User: Which surface does this minibinder cover on its target, a polyketide cyclase from Nocardia?
Target sequence: MYLLADTEKAVPCSITDAFAYVSDLENFARWFPGVEMVTADDELPAGVVGKRYLETVTLPTGRRTTIPLRVREACAPVRLVTEGSFALLLPRMEIDLSPLDAEHCVIRWRMYSRVGTRLLRWTLLPVAAITMQRRAQVGLRNLAQLLGTDRGEP
Starting binder sequence: MKLSKSEYYEKVNEEKQEALEYLDENGLFEKFIKEVGLDEFLELFIGYDKKTVKKMKKKFKEFKEKQ

The predicted pose of the binder on its target:
């Protein structure tokens, strides 16, 4: 797999509460830049392996597209993995959480491309990685702010 | 049986992935992009509407038959 982004940030939230928030991918648009909307496309609960979503996203080109997502791994409260079927990218998102104390945890956000196509790996993916890393850094900052407001922080 | 929206998009993406793998394995990406144009290539491989999907399949089939 081709690494597109790898970033982490401590958040002022218990690991259980942080996992509950990030594992519901309908929340993703509230914190991750470039994501317009994520909607569930089945009746499975959030954080369940096999759950399906439709993600509407703005590509670096400015064009909007929809990416179908499936939850591939879920181990509450420490790990969530999704995979998308967008043929030009085949994205895999990995969220790993580790506790710092009862009211703080570290969230690591990684994105990979599962594309095996050599031309795409040598041209499109390096460019996508620059954008994705920047979005991930902003996204985790936004997430930390959102999770901090539940503690009454300004 | 009627596919859900997710199932339809996944099926379309599987077909697009098969086409991309063919072009890569045979060294045909540049030739295909020259034949259809870069803008059209992106349109064909991003869109999910039935007209675009039908056009993508037709263009790829015609290209493959010429090889």
């Amino acid at each position: 797999m081709y690494l597109l982004a790898d970033t982490e940030k401590a958040v002022p939230c218990s690991i259980t509460d942080a996992f509950a928030y990030v594992s519901d991918l309908e929340n993703f648009a509230r914190w991750f830049p470039g994501v317009e909307m994520v909607t569930a496309d089945d009746e499975l609960p959030a954080g369940v392996v096999g759950k399906r979503y439709l993600e509407t996203v703005t590509l670096p080109t400015g064009r909007r597209t929809t990416i179908p997502l499936r939850v591939r791994e879920a181990c509450a409260p420490v790990r969530l993995v999704t995979e998308g079927s967008f043929a030009l990218l085949l994205p895999r998102m990995e969220i790993d959480l580790s506790p710092l104390d009862a009211e703080h945890c570290v969230i690591r956000w990684r994105m990979y491309s599962r594309v095996g196509t050599r031309l795409l790996r040598w041209t499109l993916l390096p460019v996508a990685a620059i954008t994705m890393q920047r979005r991930a850094q902003v996204g985790l900052r936004n997430l930390a702010q959102l999770l901090g407001t539940d503690r009454g922080e300004p | 049986m009627k596919l859900s929206k997710s199932e339809y998009y996944e099926k379309v993406n599987e077909e697009k992935q098969e086409a991309l793998e063919y072009l890569d394995e045979n060294g045909l990406f540049e030739k295909f992009i020259k034949e259809v144009g870069l803008d059209e290539f992106l349109e064909l491989f991003i869109g999910y509407d039935k007209k675009t999907v039908k056009k993508m399949k037709k263009k790829f089939k015609e290209f493959k038959e010429k090889q």

Expert: It covers a stretch of the target's strands and the neighboring loops. The strands present the charged Arg52, Arg63 and Arg70 among the nonpolar Leu54, Leu59 and Pro68. Nearby are Asp41, a loop running from Ser85 to Leu90, and a patch from Thr117 to Leu119. The binder's first helix makes most of the contacts, joined by its second and third.

All structures and effects on binding here are computed, not measured. Each mutant is compared with the template, meaning the best design so far.

User: How does the binder swap Glu10Ala compare with the starting template?

Expert: It is predicted to fall far short. In the template, Glu10 on the first helix forms salt bridges with the target's Arg52 and Arg70 and rests against Pro68. The mutant yields no reliable bound structure, so its contacts cannot be read. Alanine has neither the charge nor the reach to pair with those arginines, which plausibly explains the loss.

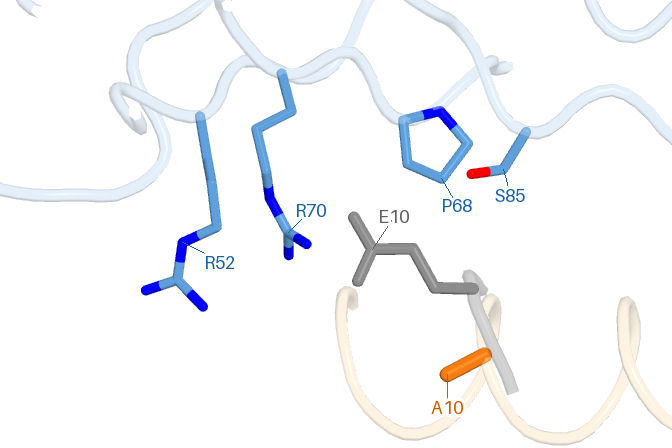
Glu10Ala near the target's Arg52, Pro68, Arg70 and Ser85, with the old side chain in gray, the new one in orange and target residues in blue. Here and below, any dashes link polar atoms that lie close in one sampled model; the discussion ignores those that don't recur across predictions.

User: Glu7Trp: keep or toss?

Expert: Toss; predicted binding worsens. Glu7, also on the first helix, lies against the target's Arg52 and makes a salt bridge with it. Tryptophan can stack on arginine, but here it finds no lasting contact. Farther along, the binder's Asp24 lets go of the target's Arg118. Other contacts appear, but they apparently do not make up for these losses.

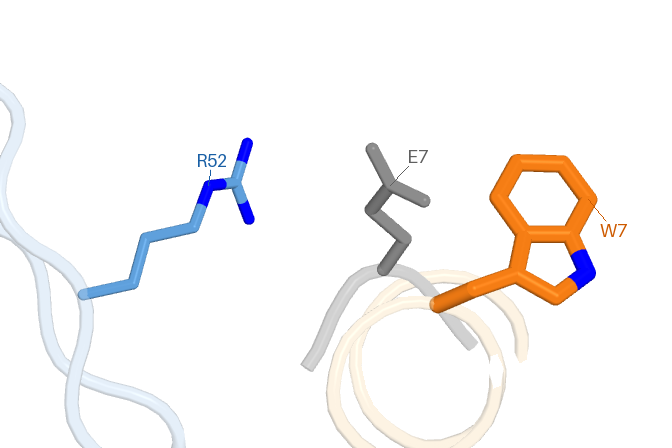
Glu7Trp beside the target's Arg52.

User: Is Asn13Met likely to make the binder stickier?

Expert: No, likely far less sticky. Asn13, midway along the first helix, nestles against the target's Ser85, Phe86 and Ala87, hydrogen bonding to the backbone of Ser85 and Ala87. The mutant cannot be placed on the target with confidence. Methionine is longer and lacks the amide, so it probably suits this exposed backbone poorly.

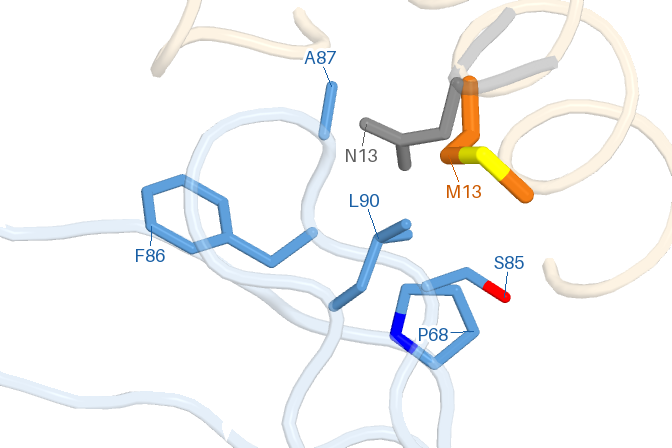
Asn13Met with the target's Pro68, Ser85, Phe86, Ala87 and Leu90.

User: How does Phe29Leu measure up against the template?

Expert: It probably outperforms it. Phe29, on the second helix, touches the target's Thr117 and Leu119, whereas leucine touches only Leu119. Elsewhere, the binder's Ser6 gains contact with the target's Leu54, while some packing against Ala87, Leu88 and Arg118 disappears. The contacts alone do not explain the gain, though a smaller nonpolar side chain may let the binder settle more comfortably. Leu29 joins the template.

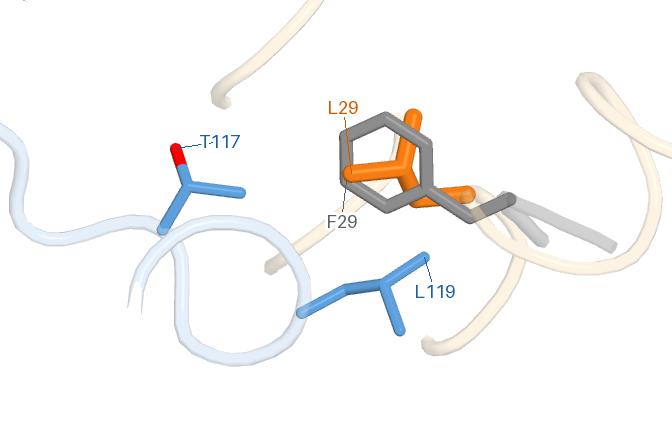
Phe29Leu beside the target's Thr117 and Leu119.

User: Should Asn13Asp stay or go?

Expert: Stay; binding is predicted to improve. Asparagine hydrogen bonds to the backbone of the target's Ser85 and Ala87. Aspartate instead bonds to Ser85 itself and to the backbone of Phe86. It is nearly the same size, and its carboxylate is a good acceptor for hydroxyl and backbone NH groups, which may suit this loop better.

The binder's Gln17 also picks up a hydrogen bond to the target's Ser85 backbone, and its Ile46 backbone bonds to Thr65, although its Tyr48 loses a bond to Thr66. The template now carries Leu29 and Asp13.

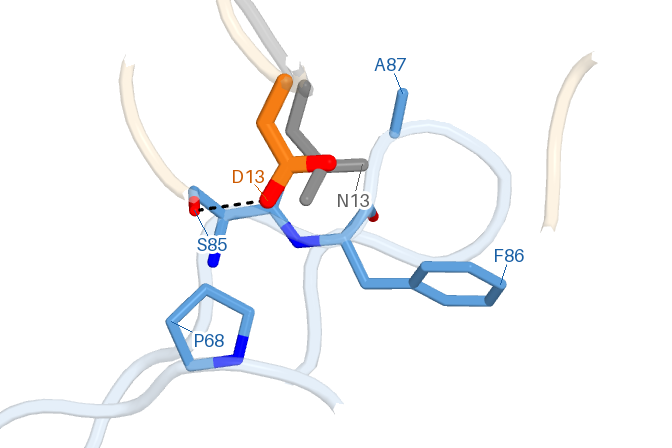
Asn13Asp with the target's Pro68, Ser85, Phe86 and Ala87.

User: Would Glu10Asp make it stickier?

Expert: No, it is expected to be much less sticky. Glutamate bridges the target's Arg52 and Arg70 while resting on Pro68. Aspartate, one carbon shorter, pairs with Arg70 and Arg72 instead, leaving Arg52 and Pro68 behind. The binder's Gln17 also loses its hold on the target's Ser85 and Ala87. Charge alone seems insufficient: the shorter acid finds partners, but apparently at the price of shifting the binder.

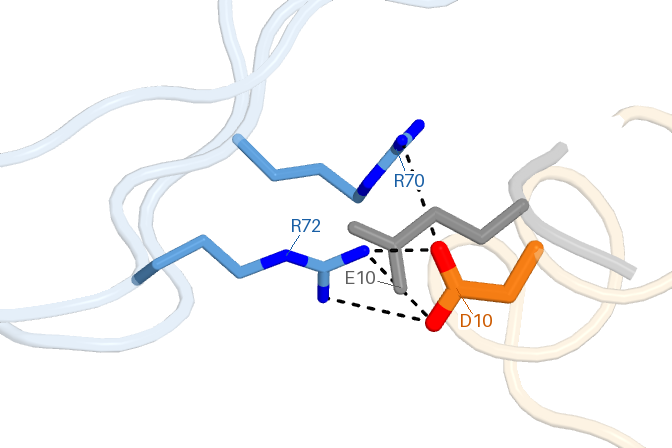
Glu10Asp near the target's Arg70 and Arg72, with the old binder laid onto the new pose.

User: How does Ile46Gly fare against the template?

Expert: It probably does far worse. Ile46, on the third helix, sits among the target's Leu59, Arg63, Thr65 and Phe86, and its backbone hydrogen bonds to Thr65. No trustworthy complex emerges for the mutant. Glycine removes the side chain that fills this largely nonpolar site and also tends to loosen helices, so either effect could contribute.

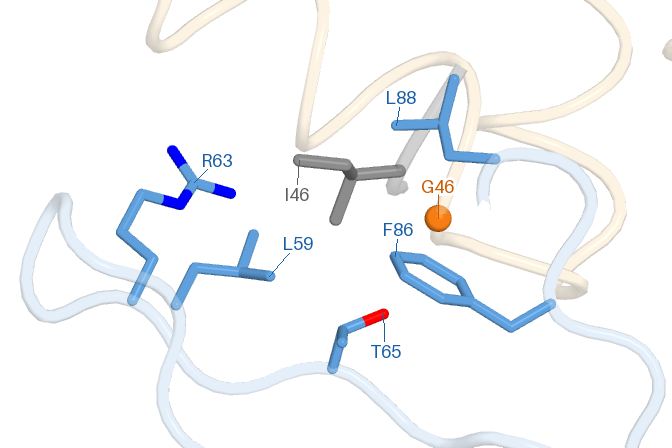
Ile46Gly amid the target's Leu59, Arg63, Thr65, Phe86 and Leu88.

User: Keep or toss Leu29Tyr?

Expert: Toss; modelled binding weakens. Leucine touches the target's Leu119, and tyrosine adds Thr117, much as phenylalanine does. Meanwhile, the binder's Ile46 comes away from the target's Phe86. Both aromatic residues trail leucine here, which suggests that a ring at this position disturbs the fit elsewhere by more than its extra contact is worth.

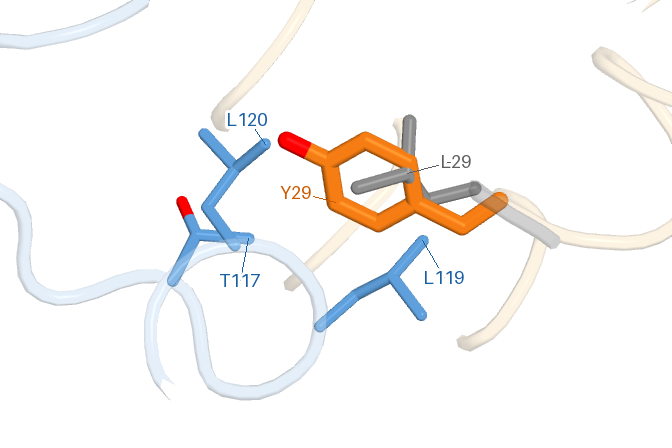
Leu29Tyr beside the target's Thr117, Leu119 and Leu120.

User: Is Ile46Leu likely to tighten the grip?

Expert: No, it likely loosens it. Leucine retains isoleucine's contacts with the target's Leu59, Arg63 and Phe86, along with the backbone bond to Thr65, but trades packing on Thr65 for Leu88. On the first helix, the binder's Glu10 loses its salt bridge to the target's Arg70, and Gln17 parts from Ser85 and Ala87. These isomers differ only in branching, so the site seems to read shape as well as bulk.

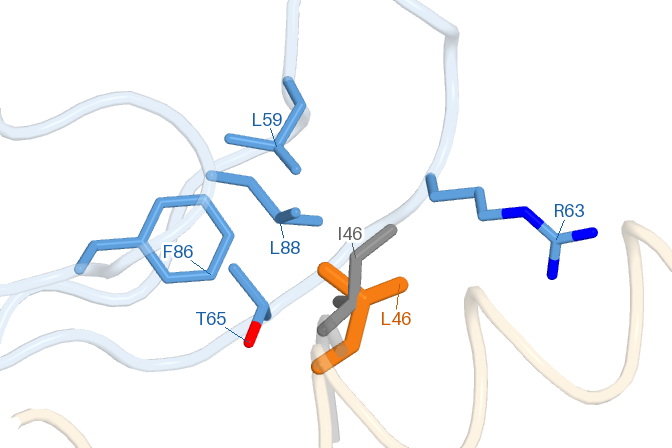
Ile46Leu amid the target's Leu59, Arg63, Thr65, Phe86 and Leu88.

User: How does Lys16Phe compare with the template?

Expert: It is predicted to perform far worse. Lys16, on the first helix, simply leans on the target's Ala87, and the mutant has no dependable bound pose. That modest contact does not account for so large a drop. A rigid ring may fit badly where flexible lysine can bend aside, or the positive charge may matter.

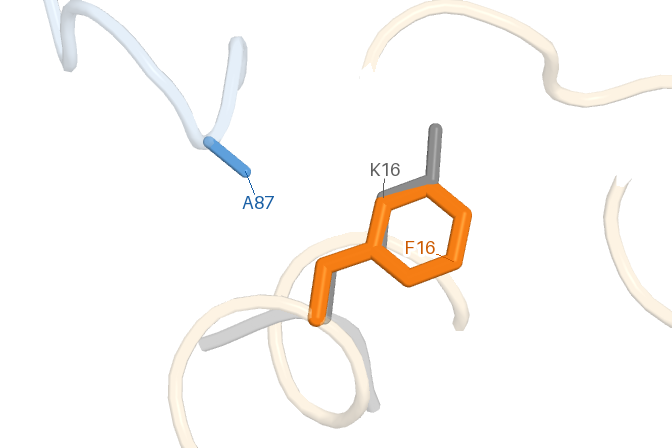
Lys16Phe beside the target's Ala87.

User: Is Tyr9Ile one to keep?

Expert: No; computed binding worsens. Tyr9, on the first helix, spreads across the target's Leu54, Thr66 and Pro68. Isoleucine keeps Thr66 and Pro68 but misses Leu54. The binder's Ser4 and Ser6 also lose hydrogen bonds to the target's Asp41, even as its Asp13 gains contacts with Phe86 and Ala87. The broad ring probably helps seat the start of the helix.

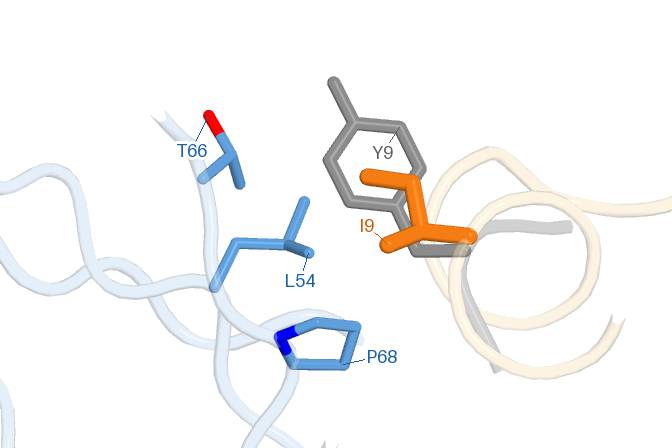
Tyr9Ile against the target's Leu54, Thr66 and Pro68.

User: Should Asp13His make the binder stickier?

Expert: No, likely much less sticky. Histidine lies against the target's Ser85, Phe86 and Ala87 and bonds to the Ala87 backbone, but gives up aspartate's hydrogen bonds to Ser85 and Phe86. The binder's Glu10 gains a bond to Ser85 while losing its salt bridge with Arg52, and its Ser4 releases Asp41. Taken with methionine, this suggests that position 13 needs to be small as well as polar.

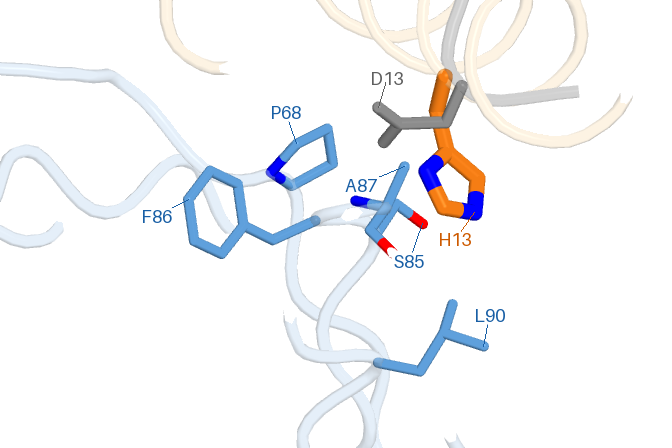
Asp13His with the target's Pro68, Ser85, Phe86, Ala87 and Leu90.

User: How does Ser4Lys stack up against the template?

Expert: It probably about matches it. Ser4, in the loop before the first helix, hydrogen bonds to the target's Asp41. Lysine could in principle pair with that acid, yet it makes no persistent contact. The serine's bond appears dispensable, perhaps because it lies at the rim, where water competes for it. With nothing gained, the template retains Ser4.

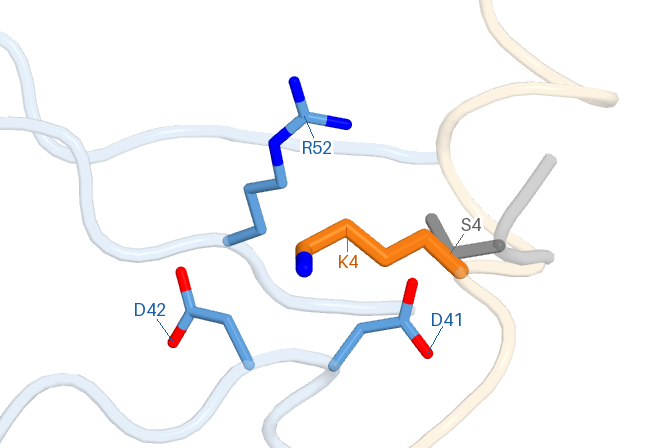
Ser4Lys near the target's Asp41, Asp42 and Arg52.

User: Glu10Thr: keep or toss?

Expert: Toss; predicted binding declines. Short, neutral threonine only grazes the target's Arg52, Pro68 and Ser85, and glutamate's salt bridges to Arg52 and Arg70 are gone. The binder's Ser6 also loses a hydrogen bond to the target's Asp41, and its Ile46 slips off Phe86. A hydroxyl appears to be a poor substitute for a carboxylate beside these arginines.

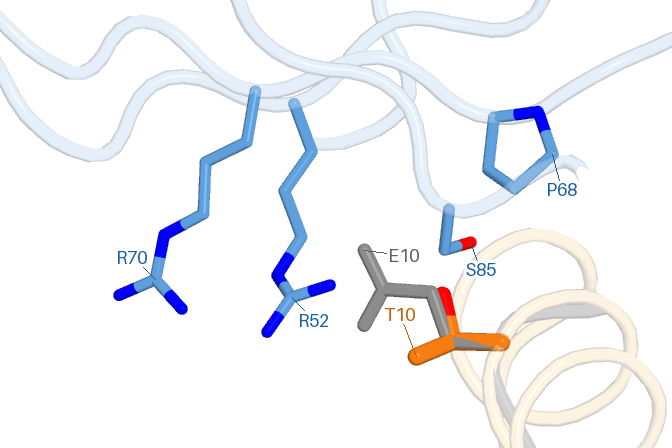
Glu10Thr near the target's Arg52, Pro68, Arg70 and Ser85.

User: Is Glu10Met likely to add stickiness?

Expert: No, it likely takes some away. Methionine is long enough to preserve glutamate's contact with the target's Pro68, but it cannot form salt bridges with Arg52 or Arg70. The binder's Gln17 also loses its bond to the target's Ser85 backbone. Reach without charge does not seem to be enough.

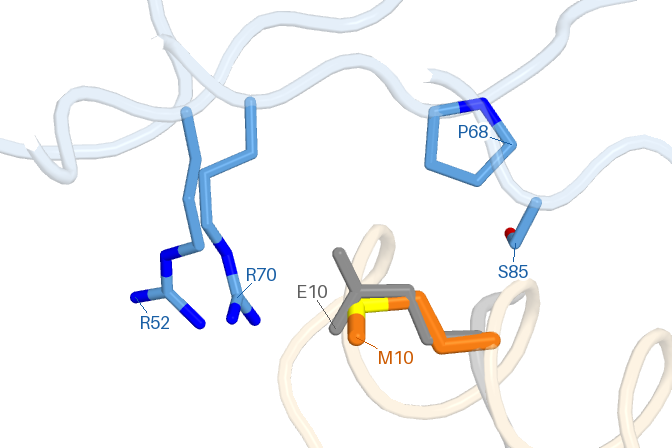
Glu10Met near the target's Arg52, Pro68, Arg70 and Ser85.

User: How does Glu10Gln compare with the template?

Expert: It probably underperforms by a wide margin. Glutamine has almost the shape of glutamate, but it leaves the target's Arg52, Arg70 and Pro68 and hydrogen bonds to Ser85 instead. Together with the other swaps here, this implies a need for both negative charge and glutamate's length. The contacts do not explain why threonine and methionine suffer less.

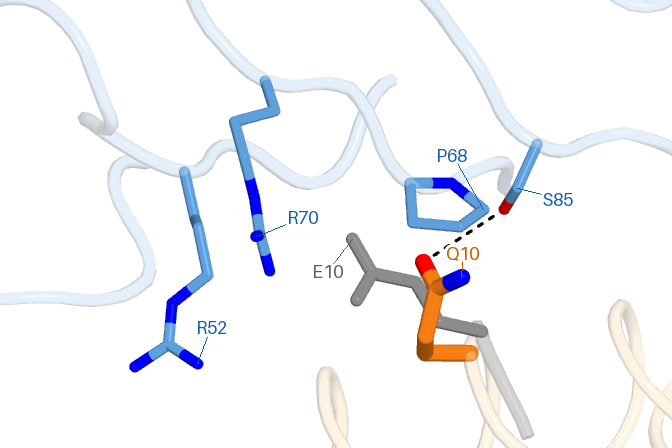
Glu10Gln near the target's Arg52, Pro68, Arg70 and Ser85.

User: Which design comes out best overall?

Expert: The template carrying Phe29Leu and Asn13Asp. It is predicted to bind far better than the starting design, and its interface is modelled with confidence.
Final binder sequence: MKLSKSEYYEKVDEEKQEALEYLDENGLLEKFIKEVGLDEFLELFIGYDKKTVKKMKKKFKEFKEKQ

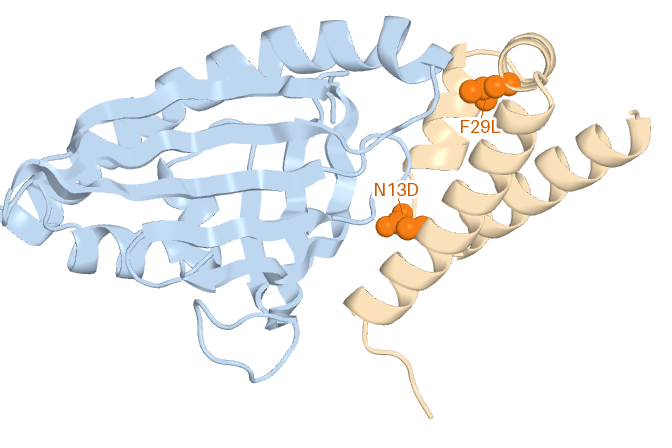
The whole final complex, with the target in pale blue, the binder in pale orange and the side chains changed by Phe29Leu and Asn13Asp as orange spheres.

User: What does this target want from a binder?

Expert: The predictions favor a first helix with glutamate at position 10, reaching the target's Arg52 and Arg70, and a small hydrogen bond acceptor at 13, preferably aspartate, facing Ser85 and Phe86. They favor tyrosine at 9 to span the target's Leu54, Thr66 and Pro68, and retaining the binder's Glu7 and Lys16 over large aromatic replacements. Beyond that helix, they prefer isoleucine at 46, against the target's Leu59, Thr65 and Phe86, and leucine at 29, against Leu119. Binder position 4 accepts serine or lysine.

They argue against shortening or neutralizing Glu10, enlarging position 13, placing a ring at 29, and removing or reshaping the side chain at 46. Even a conservative swap can be costly, and a side chain that touches more of the target is not necessarily predicted to bind better.